User: My target is a PTS EIIA type-4 domain-containing protein from Loigolactobacillus. Where does this antibody Fv sit on it?

Target: MNVGIVVVAHTKEMAVGLAKTLQHIAPQLSVTAAGGDSKNNVGTSMARIETAFKANLATELMVFYDFGSARRNIELAAAFGEKNVYIYDAAFTEGACRAATMLQAGKPQQEINQALQKLMIKAQQ

Starting Fv: VH: QVELVQSGAEVKKPGESLKISCKGSGYIFSNDAIGWVRQAPGKGLEWMGIITLDYSVTRYSPSFQGQVTISADKSISTAYLQWSSLKASDTAMYYCARKVQSPGEKLSIYWGQGTLVTVSS VL: DIALTQPASVSGSPGQSITISCTGTSSNIGGGYGVSWYQQHPGKAPKLMIYENSERASGVSNRFSGSKSGNTASLTISGLQAEDEADYYCSSTDGSLDARVFGGGTKLTVL

Co-folded model of the target and the binder:
Amino acid sequence: MNVGIVVVAHTKEMAVGLAKTLQHIAPQLSVTAAGGDSKNNVGTSMARIETAFKANLATELMVFYDFGSARRNIELAAAFGEKNVYIYDAAFTEGACRAATMLQAGKPQQEINQALQKLMIKAQQ
Amino acid sequence: QVELVQSGAEVKKPGESLKISCKGSGYIFSNDAIGWVRQAPGKGLEWMGIITLDYSVTRYSPSFQGQVTISADKSISTAYLQWSSLKASDTAMYYCARKVQSPGEKLSIYWGQGTLVTVSS
Amino acid sequence: DIALTQPASVSGSPGQSITISCTGTSSNIGGGYGVSWYQQHPGKAPKLMIYENSERASGVSNRFSGSKSGNTASLTISGLQAEDEADYYCSSTDGSLDARVFGGGTKLTVL
């Protein structure tokens, strides 16, 4: 399976913590994280997100994020990158964990997208 | 099938304004962004900038920051490139491009057919 | 300034292999950003050939291969054919500019 997960959060600690949990749930999955701005303050960094996309071993990236403002930097990173990026407007922790569980069980992305519909709490912005 | 259709060729004089368009059709859902690339006659490709369709986030090449405006109308899947005051040095072919990847497929980049802009006295 | 350096021209005979180089800096090719290669025939829009240094785009012949080492990327075309005659551009993200950059282009002539 050529699908990986990237988690993006406004603090490095939050992103790394969730990534560690996801890697436990899905040992065979590539999971990478980006958090904090370029100076490790609260925020996000397009360059850190690009680095997390590149470091992921997969070419298909399912991306989960904590706050809506992170989405803008994810969009820019995806536009500059050359991997296929899917941005999920889902509940951060629950959405990422559900996706990791289903990917570990070998479920196709289409089925995962359907399962995530009830968690798309950011899509109503 | 994904398609990008650009507005037609333009002949303008220095100082005039211009807005050209790039409309997407045949869309397969993915994170959409439309990039703009310039190619002066006989010259190479120059990256101008990009706009995302979800939140209309723009990024310009430093060489073009403040020289053009990139905008979009996501309800009709259309991006625009706009000059407030054209210069002769703006004479070029302008391409738009969109990155598309379906699940399980290799990356594709679709290009518009180009819009030739000629600026002369 | 052009951030990525390519030779202005290369030539080869049908059936031969050729390599086009693309040299950047630590802020782009050397900074871990993926390199892409575009083919452009006269009067046509560019076509993506290679992305992420070595991945072939959809529908691209296995005669095209890409590689990268340090600040230099290479496009290799084996078994040259007449239709390979075109301009070739490399591209990468430049992290210091927060922008895409192109190489100056290489004209490939097939003799």
């Amino acid at each position: 399976m050529n699908v990986g997960i990237v988690v993006v959060a406004h603090t490095k600690e939050m992103a790394v913590g969730l990534a560690k949990t996801l890697q436990h749930i899905a040992p065979q999955l590539s999971v990478t994280a980006a958090g904090g701005d370029s100076k490790n303050n609260v925020g996000t960094s397009m360059a850190r997100i690009e680095t997390a996309f590149k470091a992921n071993l997969a070419t298909e990236l399912m991306v989960f994020y904590d706050f809506g403002s992170a989405r803008r930097n994810i969009e820019l990173a995806a536009a500059f990158g050359e991997k296929n990026v899917y941005i999920y407007d889902a509940a951060f922790t629950e959405g990422a964990c559900r996706a990791a569980t289903m990917l570990q069980a070998g479920k196709p992305q289409q089925e995962i997208n359907q399962a995530l519909q009830k968690l798309m709490i950011k899509a109503q912005q | 099938q994904v398609e990008l259709v650009q507005s037609g060729a333009e002949v303008k004089k220095p100082g005039e304004s211009l807005k050209i368009s790039c409309k997407g059709s045949g869309y397969i859902f993915s994170n959409d962004a439309i990039g703009w690339v310039r190619q002066a006659p006989g010259k190479g490709l120059e990256w101008m900038g990009i706009i995302t369709l979800d939140y209309s986030v723009t990024r310009y090449s430093p060489s073009f920051q403040g020289q053009v405006t990139i905008s979009a109308d996501k309800s009709i899947s259309t991006a625009y490139l706009q000059w407030s005051s054209l210069k002769a040095s703006d004479t070029a072919m302008y391409y738009c491009a969109r990155k598309v990847q379906s699940p399980g497929e290799k990356l594709s980049i679709y290009w518009g057919q180009g819009t030739l802009v000629t600026v002369s006295s | 300034d052009i951030a990525l350096t390519q030779p202005a021209s290369v030539s080869g005979s049908p059936g031969q292999s050729i390599t086009i180089s693309c040299t950047g800096t630590s802020s782009n090719i050397g900074g871990g950003y993926g390199v892409s290669w575009y083919q452009q025939h006269p009067g046509k829009a560019p076509k993506l050939m290679i992305y992420e240094n070595s991945e072939r785009a959809s529908g691209v012949s296995n005669r095209f291969s890409g590689s990268k080492s340090g600040n230099t990327a290479s496009l290799t075309i084996s078994g040259l054919q007449a239709e390979d005659e075109a301009d070739y551009y490399c591209s990468s993200t430049d992290g210091s500019l927060d922008a895409r950059v192109f190489g100056g282009g290489t004209k490939l002539t097939v003799l």

Model: It covers a helical face bearing target Arg71, Glu75 and Phe80, plus the adjoining loop and strand. Numbering is sequential along each chain. All structures and outcomes here are computed predictions, not measurements.

User: What about glutamine in place of heavy-chain Pro103 and leucine in place of light-chain Asp98?

Model: Predicted binding is essentially unchanged, so neither stays. Glutamine hydrogen-bonds to target Gln109 and leucine meets target Met46 and Ala47, without evident benefit.

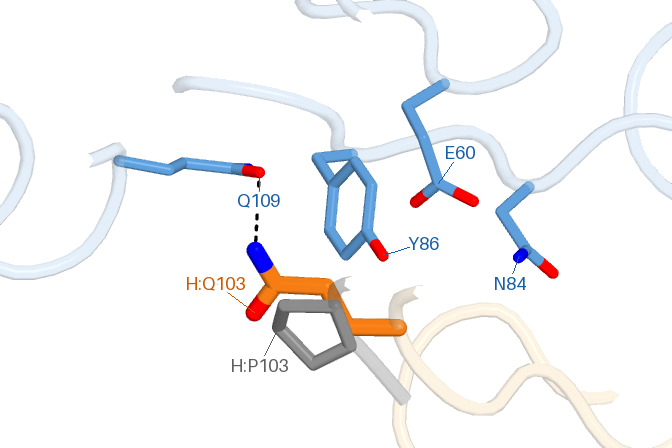
Heavy-chain Pro103 (gray) and glutamine (orange), with target Tyr86 and Gln109 (blue). In every panel, a dashed line is a polar contact in that particular model; a bond that most other predictions lack is treated as absent in the text.

User: Leucine in place of heavy-chain Asn31 and serine in place of light-chain Ala99?

Model: Predicted affinity holds level, and the starting design stands. Position 31 trades target Ile87 for Glu75, while serine finds no lasting partner.

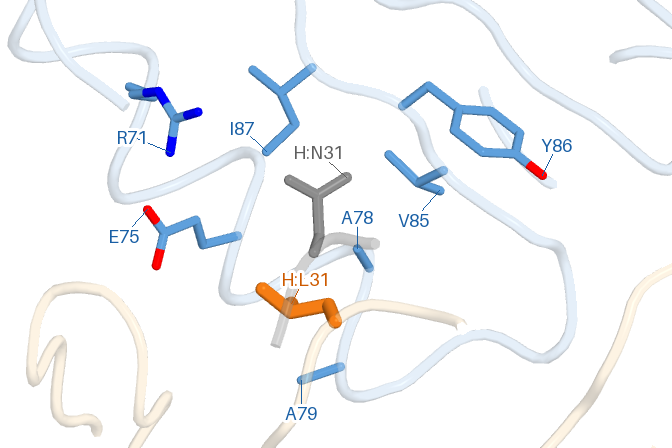
Leucine replacing heavy-chain Asn31, with target Glu75 and Ile87.

User: Serine in place of heavy-chain Asp54 and arginine in place of heavy-chain Ser102?

Model: Predicted binding is stronger, making this the best design so far. Aspartate paired with target Arg71 but sat near the negative Glu75. In a shifted pose, serine hydrogen-bonds to that glutamate, plausibly relieving repulsion. The new arginine lacks stable contacts, though it may contribute.

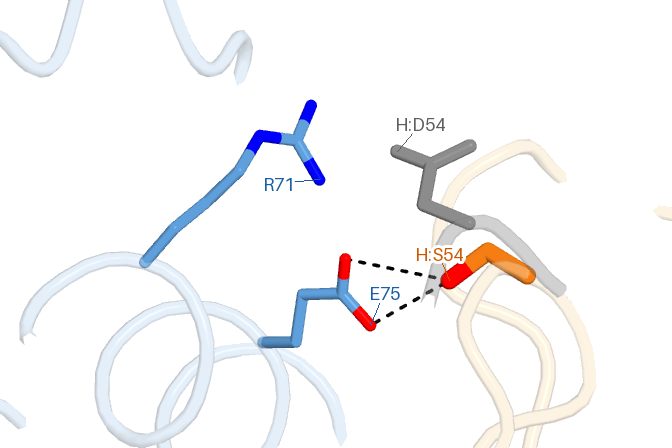
Serine replacing heavy-chain Asp54, with target Arg71 and Glu75.

User: Phenylalanine in place of heavy-chain Lys99, with tyrosine and tryptophan in place of light-chain Asp94 and Arg100?

Model: Predicted affinity falls sharply, so all are dropped. Lysine hydrogen-bonded to the backbone of target Ala78, Ala79 and Gly81, and arginine paired with target Glu50. The variant cannot be placed reliably, leaving its contacts unknown.

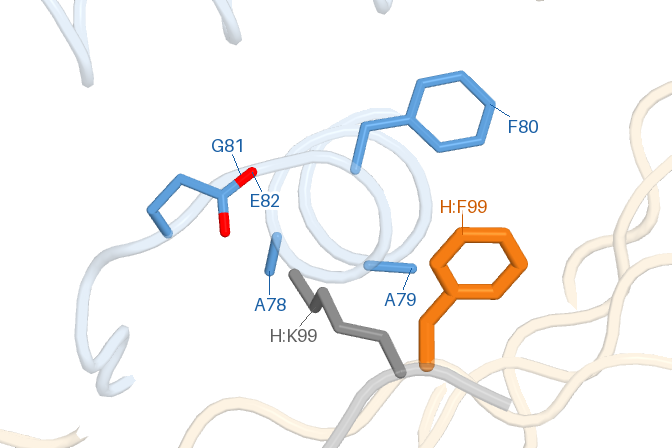
Phenylalanine replacing heavy-chain Lys99, overlaid on the earlier pose, with target Ala78 through Glu82.

User: Tyrosine and phenylalanine in place of heavy-chain Ser54 and Pro103, with arginine in place of light-chain Thr93?

Model: The calculation favors this trial, and all three carry forward. The pose shifts, and tyrosine trades serine's hydrogen bond for packing against target Arg71, Glu75 and Gln124. Phenylalanine lies against target Tyr86 and Gln109, whereas proline met Asn84. Arginine turns threonine's hydrogen bond with target Glu50 into a salt bridge. Broader packing and charge pairing may both help.

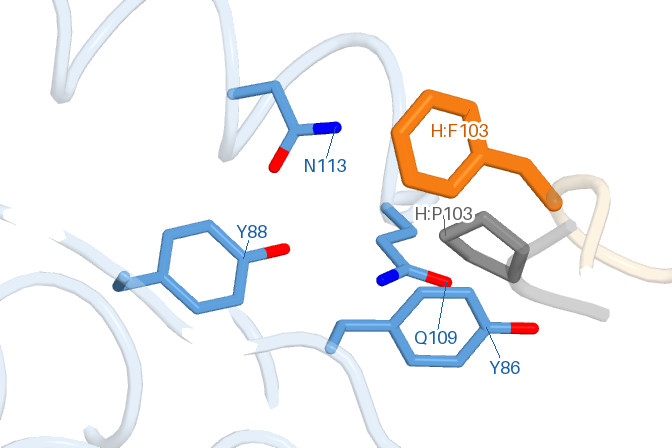
Phenylalanine replacing heavy-chain Pro103, overlaid in the new pose, with target Tyr86 and Gln109.

User: Lysine and asparagine in place of heavy-chain Tyr54 and Tyr55, with leucine in place of light-chain Arg93?

Model: This is predicted to weaken binding and is set aside. The binder shifts, both rings leave target Arg71, and lysine finds no steady partner, though asparagine bonds to target Glu75. Leucine touches target Glu50 but cannot pair with its charge.

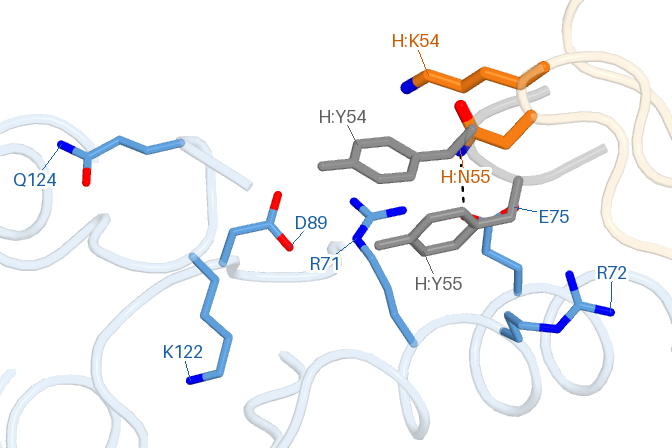
Lysine and asparagine replacing heavy-chain Tyr54 and Tyr55, with target Arg71, Arg72 and Glu75.

User: Lysine and phenylalanine in place of heavy-chain Ala33 and Lys106, with glycine in place of light-chain Ser91?

Model: Predicted binding is far weaker, and none stays. The originals only grazed target Ala79, Asn84 and Glu82, and no dependable pose emerges, so contacts don't explain it.

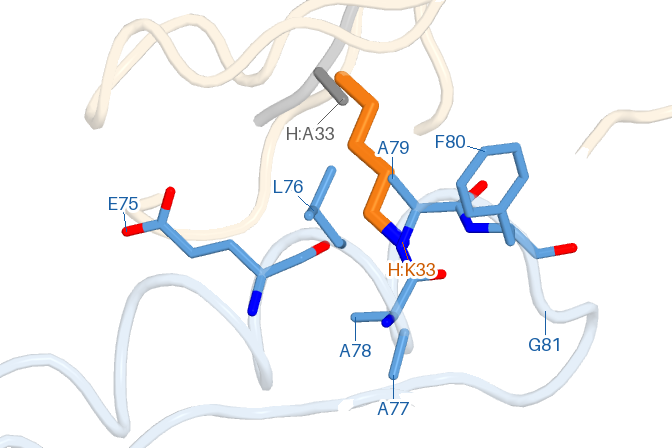
Lysine replacing heavy-chain Ala33, overlaid on the earlier pose, with target Ala79.

User: Glutamine and leucine in place of heavy-chain Arg59 and Glu105, with proline in place of light-chain Arg93?

Model: The set is strongly disfavored by the calculation and dropped. As the pose moves, glutamine keeps target Leu76 but loses Phe80, leucine loses a backbone bond to target Asn84, and proline forfeits the salt bridge to target Glu50.

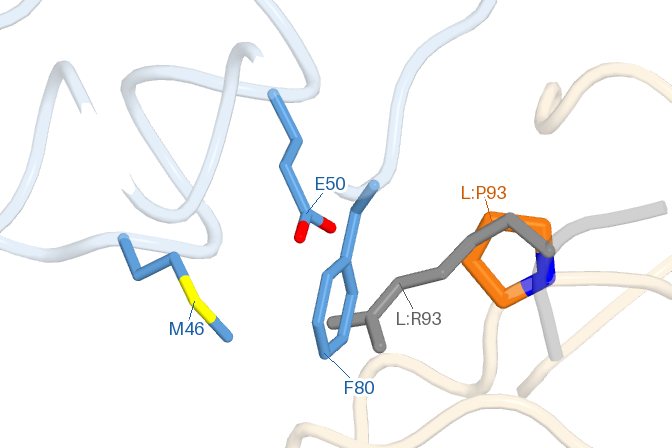
Proline replacing light-chain Arg93, with target Glu50 and Phe80.

User: Tryptophan in place of heavy-chain Lys99, with arginine and lysine in place of light-chain Tyr33 and Val35?

Model: Predicted affinity falls steeply, so the best design so far stands. Tryptophan loses lysine's bonds to the target backbone, a likely cost. Arginine exchanges tyrosine's packing on target Lys54 for a bond to the backbone of target Glu50, while position 35 remains peripheral.

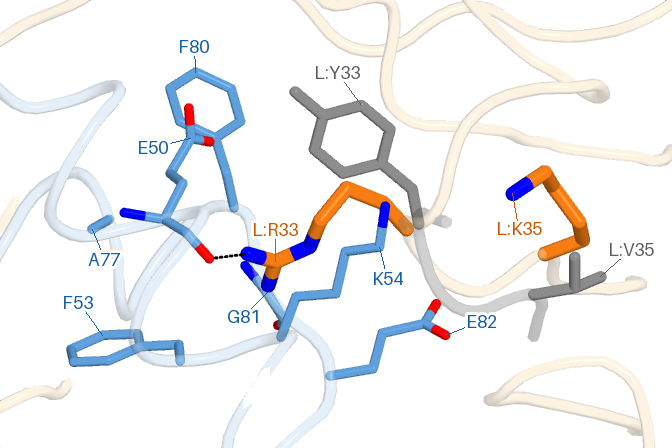
Arginine and lysine replacing light-chain Tyr33 and Val35, with target Glu50, Lys54 and Glu82.

User: Serine and aspartate in place of heavy-chain Phe29 and Tyr55?

Model: The pair is predicted to improve binding and is kept. Aspartate gives up packing on target Arg71 and adds a backbone hydrogen bond to target Arg72, despite sitting near the negative Glu75. Heavy-chain Asn31 now bonds to target Arg71. Position 29 has no regular target contact either way, so any effect is probably indirect.

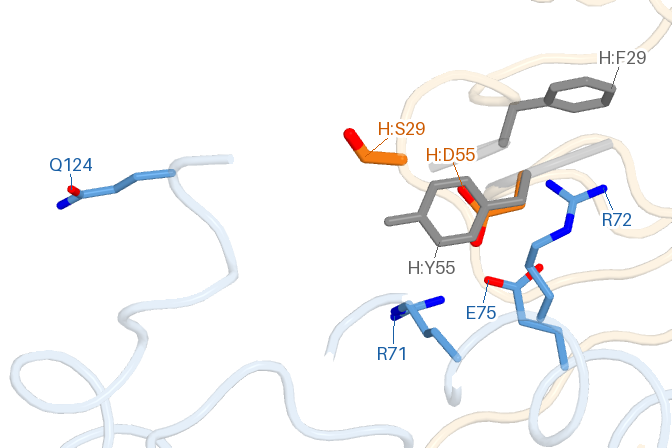
Serine and aspartate replacing heavy-chain Phe29 and Tyr55, with target Arg71, Arg72 and Glu75.

User: Isoleucine in place of heavy-chain Tyr54 and phenylalanine in place of light-chain Tyr33?

Model: Predicted binding is weaker, so neither is retained. Phenylalanine preserves contact with target Lys54, while isoleucine keeps target Glu75 but misses Arg71, perhaps for want of reach.

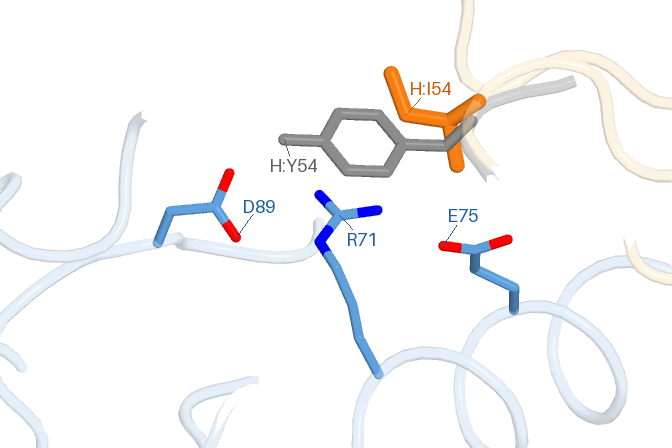
Isoleucine replacing heavy-chain Tyr54, with target Arg71 and Glu75.

User: Phenylalanine in place of heavy-chain Lys99 and tyrosine in place of light-chain Ser91?

Model: These are predicted to impair binding severely and are discarded. No trustworthy pose results. Serine only brushed target Glu82, but phenylalanine cannot supply lysine's hydrogen bonds, a plausible cause.

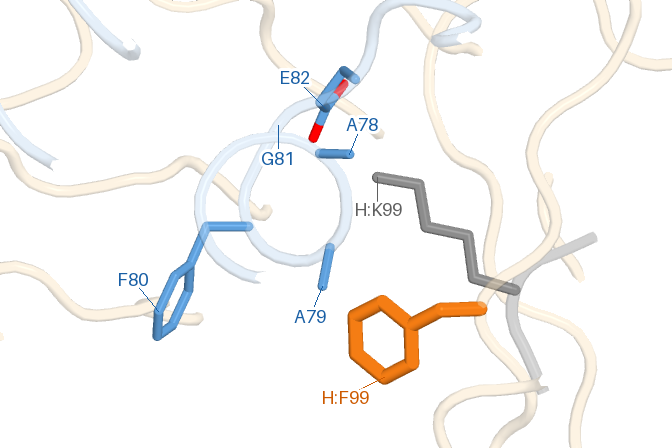
Phenylalanine replacing heavy-chain Lys99, overlaid on the earlier pose, with target Ala78, Ala79 and Gly81.

User: Tyrosine and glycine in place of heavy-chain Asp55 and Glu105?

Model: Predicted affinity hardly moves, so neither is adopted. Tyrosine regains target Arg71, and glycine preserves the backbone bond to target Asn84. Aspartate therefore seems dispensable at position 55.

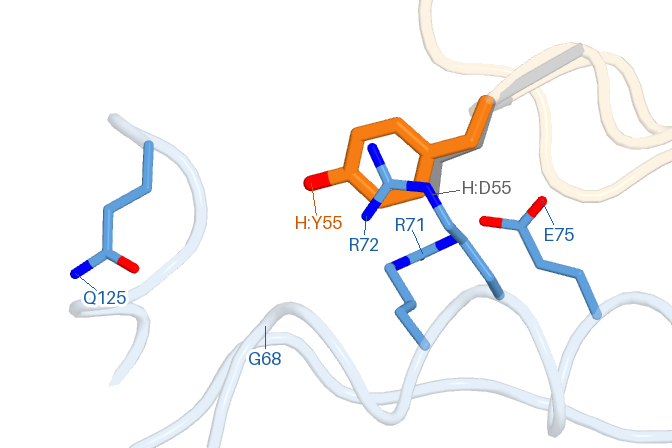
Tyrosine replacing heavy-chain Asp55, with target Arg71, Arg72 and Glu75.

User: Asparagine and arginine in place of heavy-chain Thr52 and Asp55?

Model: The calculation heavily disfavors them, and both go. Arginine forms a salt bridge with target Glu75, but threonine's hydrogen bond to it disappears, as do aspartate's contacts with target Arg72. Those losses may outweigh the new pairing.

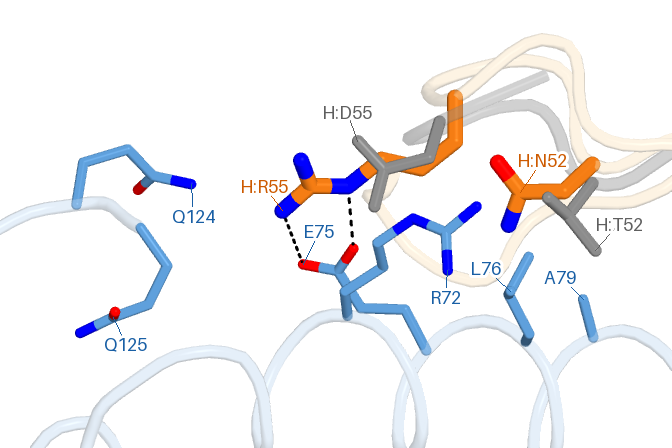
Asparagine and arginine replacing heavy-chain Thr52 and Asp55, overlaid in the new pose, with target Arg72 and Glu75.

User: Methionine in place of heavy-chain Arg59 and valine in place of light-chain Asp98?

Model: Predicted binding is much weaker, and neither stays. Methionine retains arginine's contacts with target Leu76 and Phe80, and position 98 was marginal already. Some contacts vanish elsewhere, but the size of the drop is unexplained.

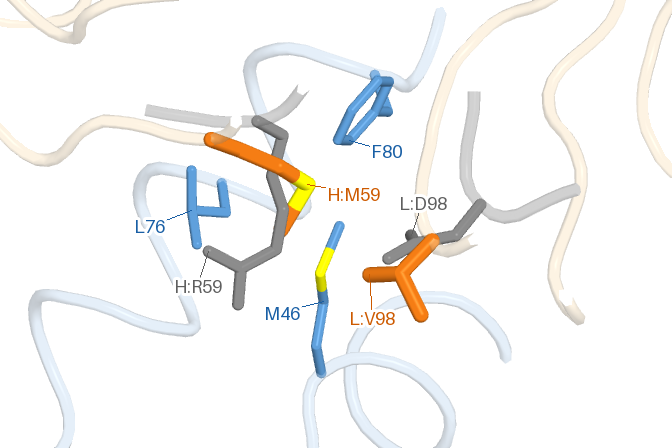
Methionine replacing heavy-chain Arg59 and valine replacing light-chain Asp98, with target Met46, Leu76 and Phe80.

User: Tyrosine and leucine in place of heavy-chain Val57 and Lys99?

Model: Predicted affinity falls a long way, so both are left out. Tyrosine touches target Arg72 and Leu76 as valine did, but the pose shifts and leucine loses lysine's bonds to the target backbone, probably the greater cost.

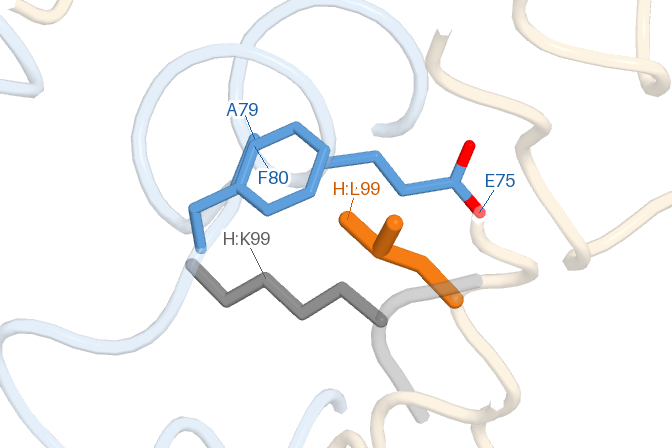
Leucine replacing heavy-chain Lys99, overlaid in the new pose, with target Glu75, Ala79 and Phe80.

User: Which design ranks highest overall?

Model: The one carrying heavy-chain Ser29, Tyr54, Asp55, Arg102 and Phe103 with light-chain Arg93. Its predicted binding is far stronger than the starting design's.

Sequence: VH: QVELVQSGAEVKKPGESLKISCKGSGYISSNDAIGWVRQAPGKGLEWMGIITLYDSVTRYSPSFQGQVTISADKSISTAYLQWSSLKASDTAMYYCARKVQRFGEKLSIYWGQGTLVTVSS VL: DIALTQPASVSGSPGQSITISCTGTSSNIGGGYGVSWYQQHPGKAPKLMIYENSERASGVSNRFSGSKSGNTASLTISGLQAEDEADYYCSSRDGSLDARVFGGGTKLTVL

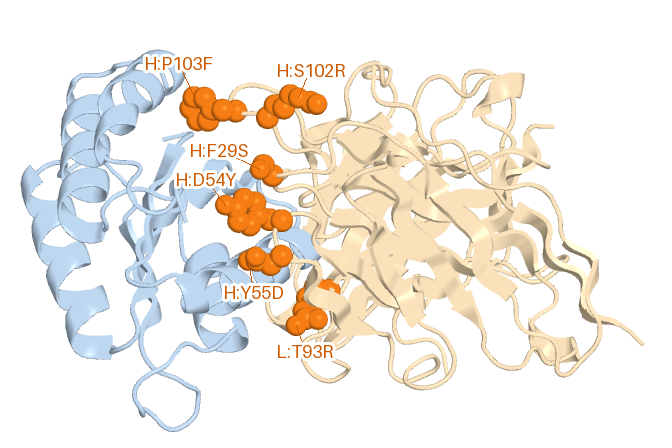
The final complex, with the target pale blue, the binder pale orange and replaced side chains as orange spheres.

User: What does this target want from a binder?

Model: The predictions favor lysine at heavy-chain 99, donating hydrogen bonds to the target backbone where a helix ends. They favor aromatic rings at heavy-chain 54 and 103, against target Arg71 and Tyr86 respectively, and a hydroxyl at heavy-chain 52 for target Glu75. Light-chain Arg93 and Arg100 complement target Glu50 and Glu82, and join heavy-chain Trp47, Ile50 and Arg59 around target Phe80.

They argue against hydrophobic replacements for heavy-chain Lys99, removing heavy-chain Arg59, and arginine at heavy-chain 55, where aspartate or tyrosine fits. Because replacements always come in groups, each single-position preference remains an inference.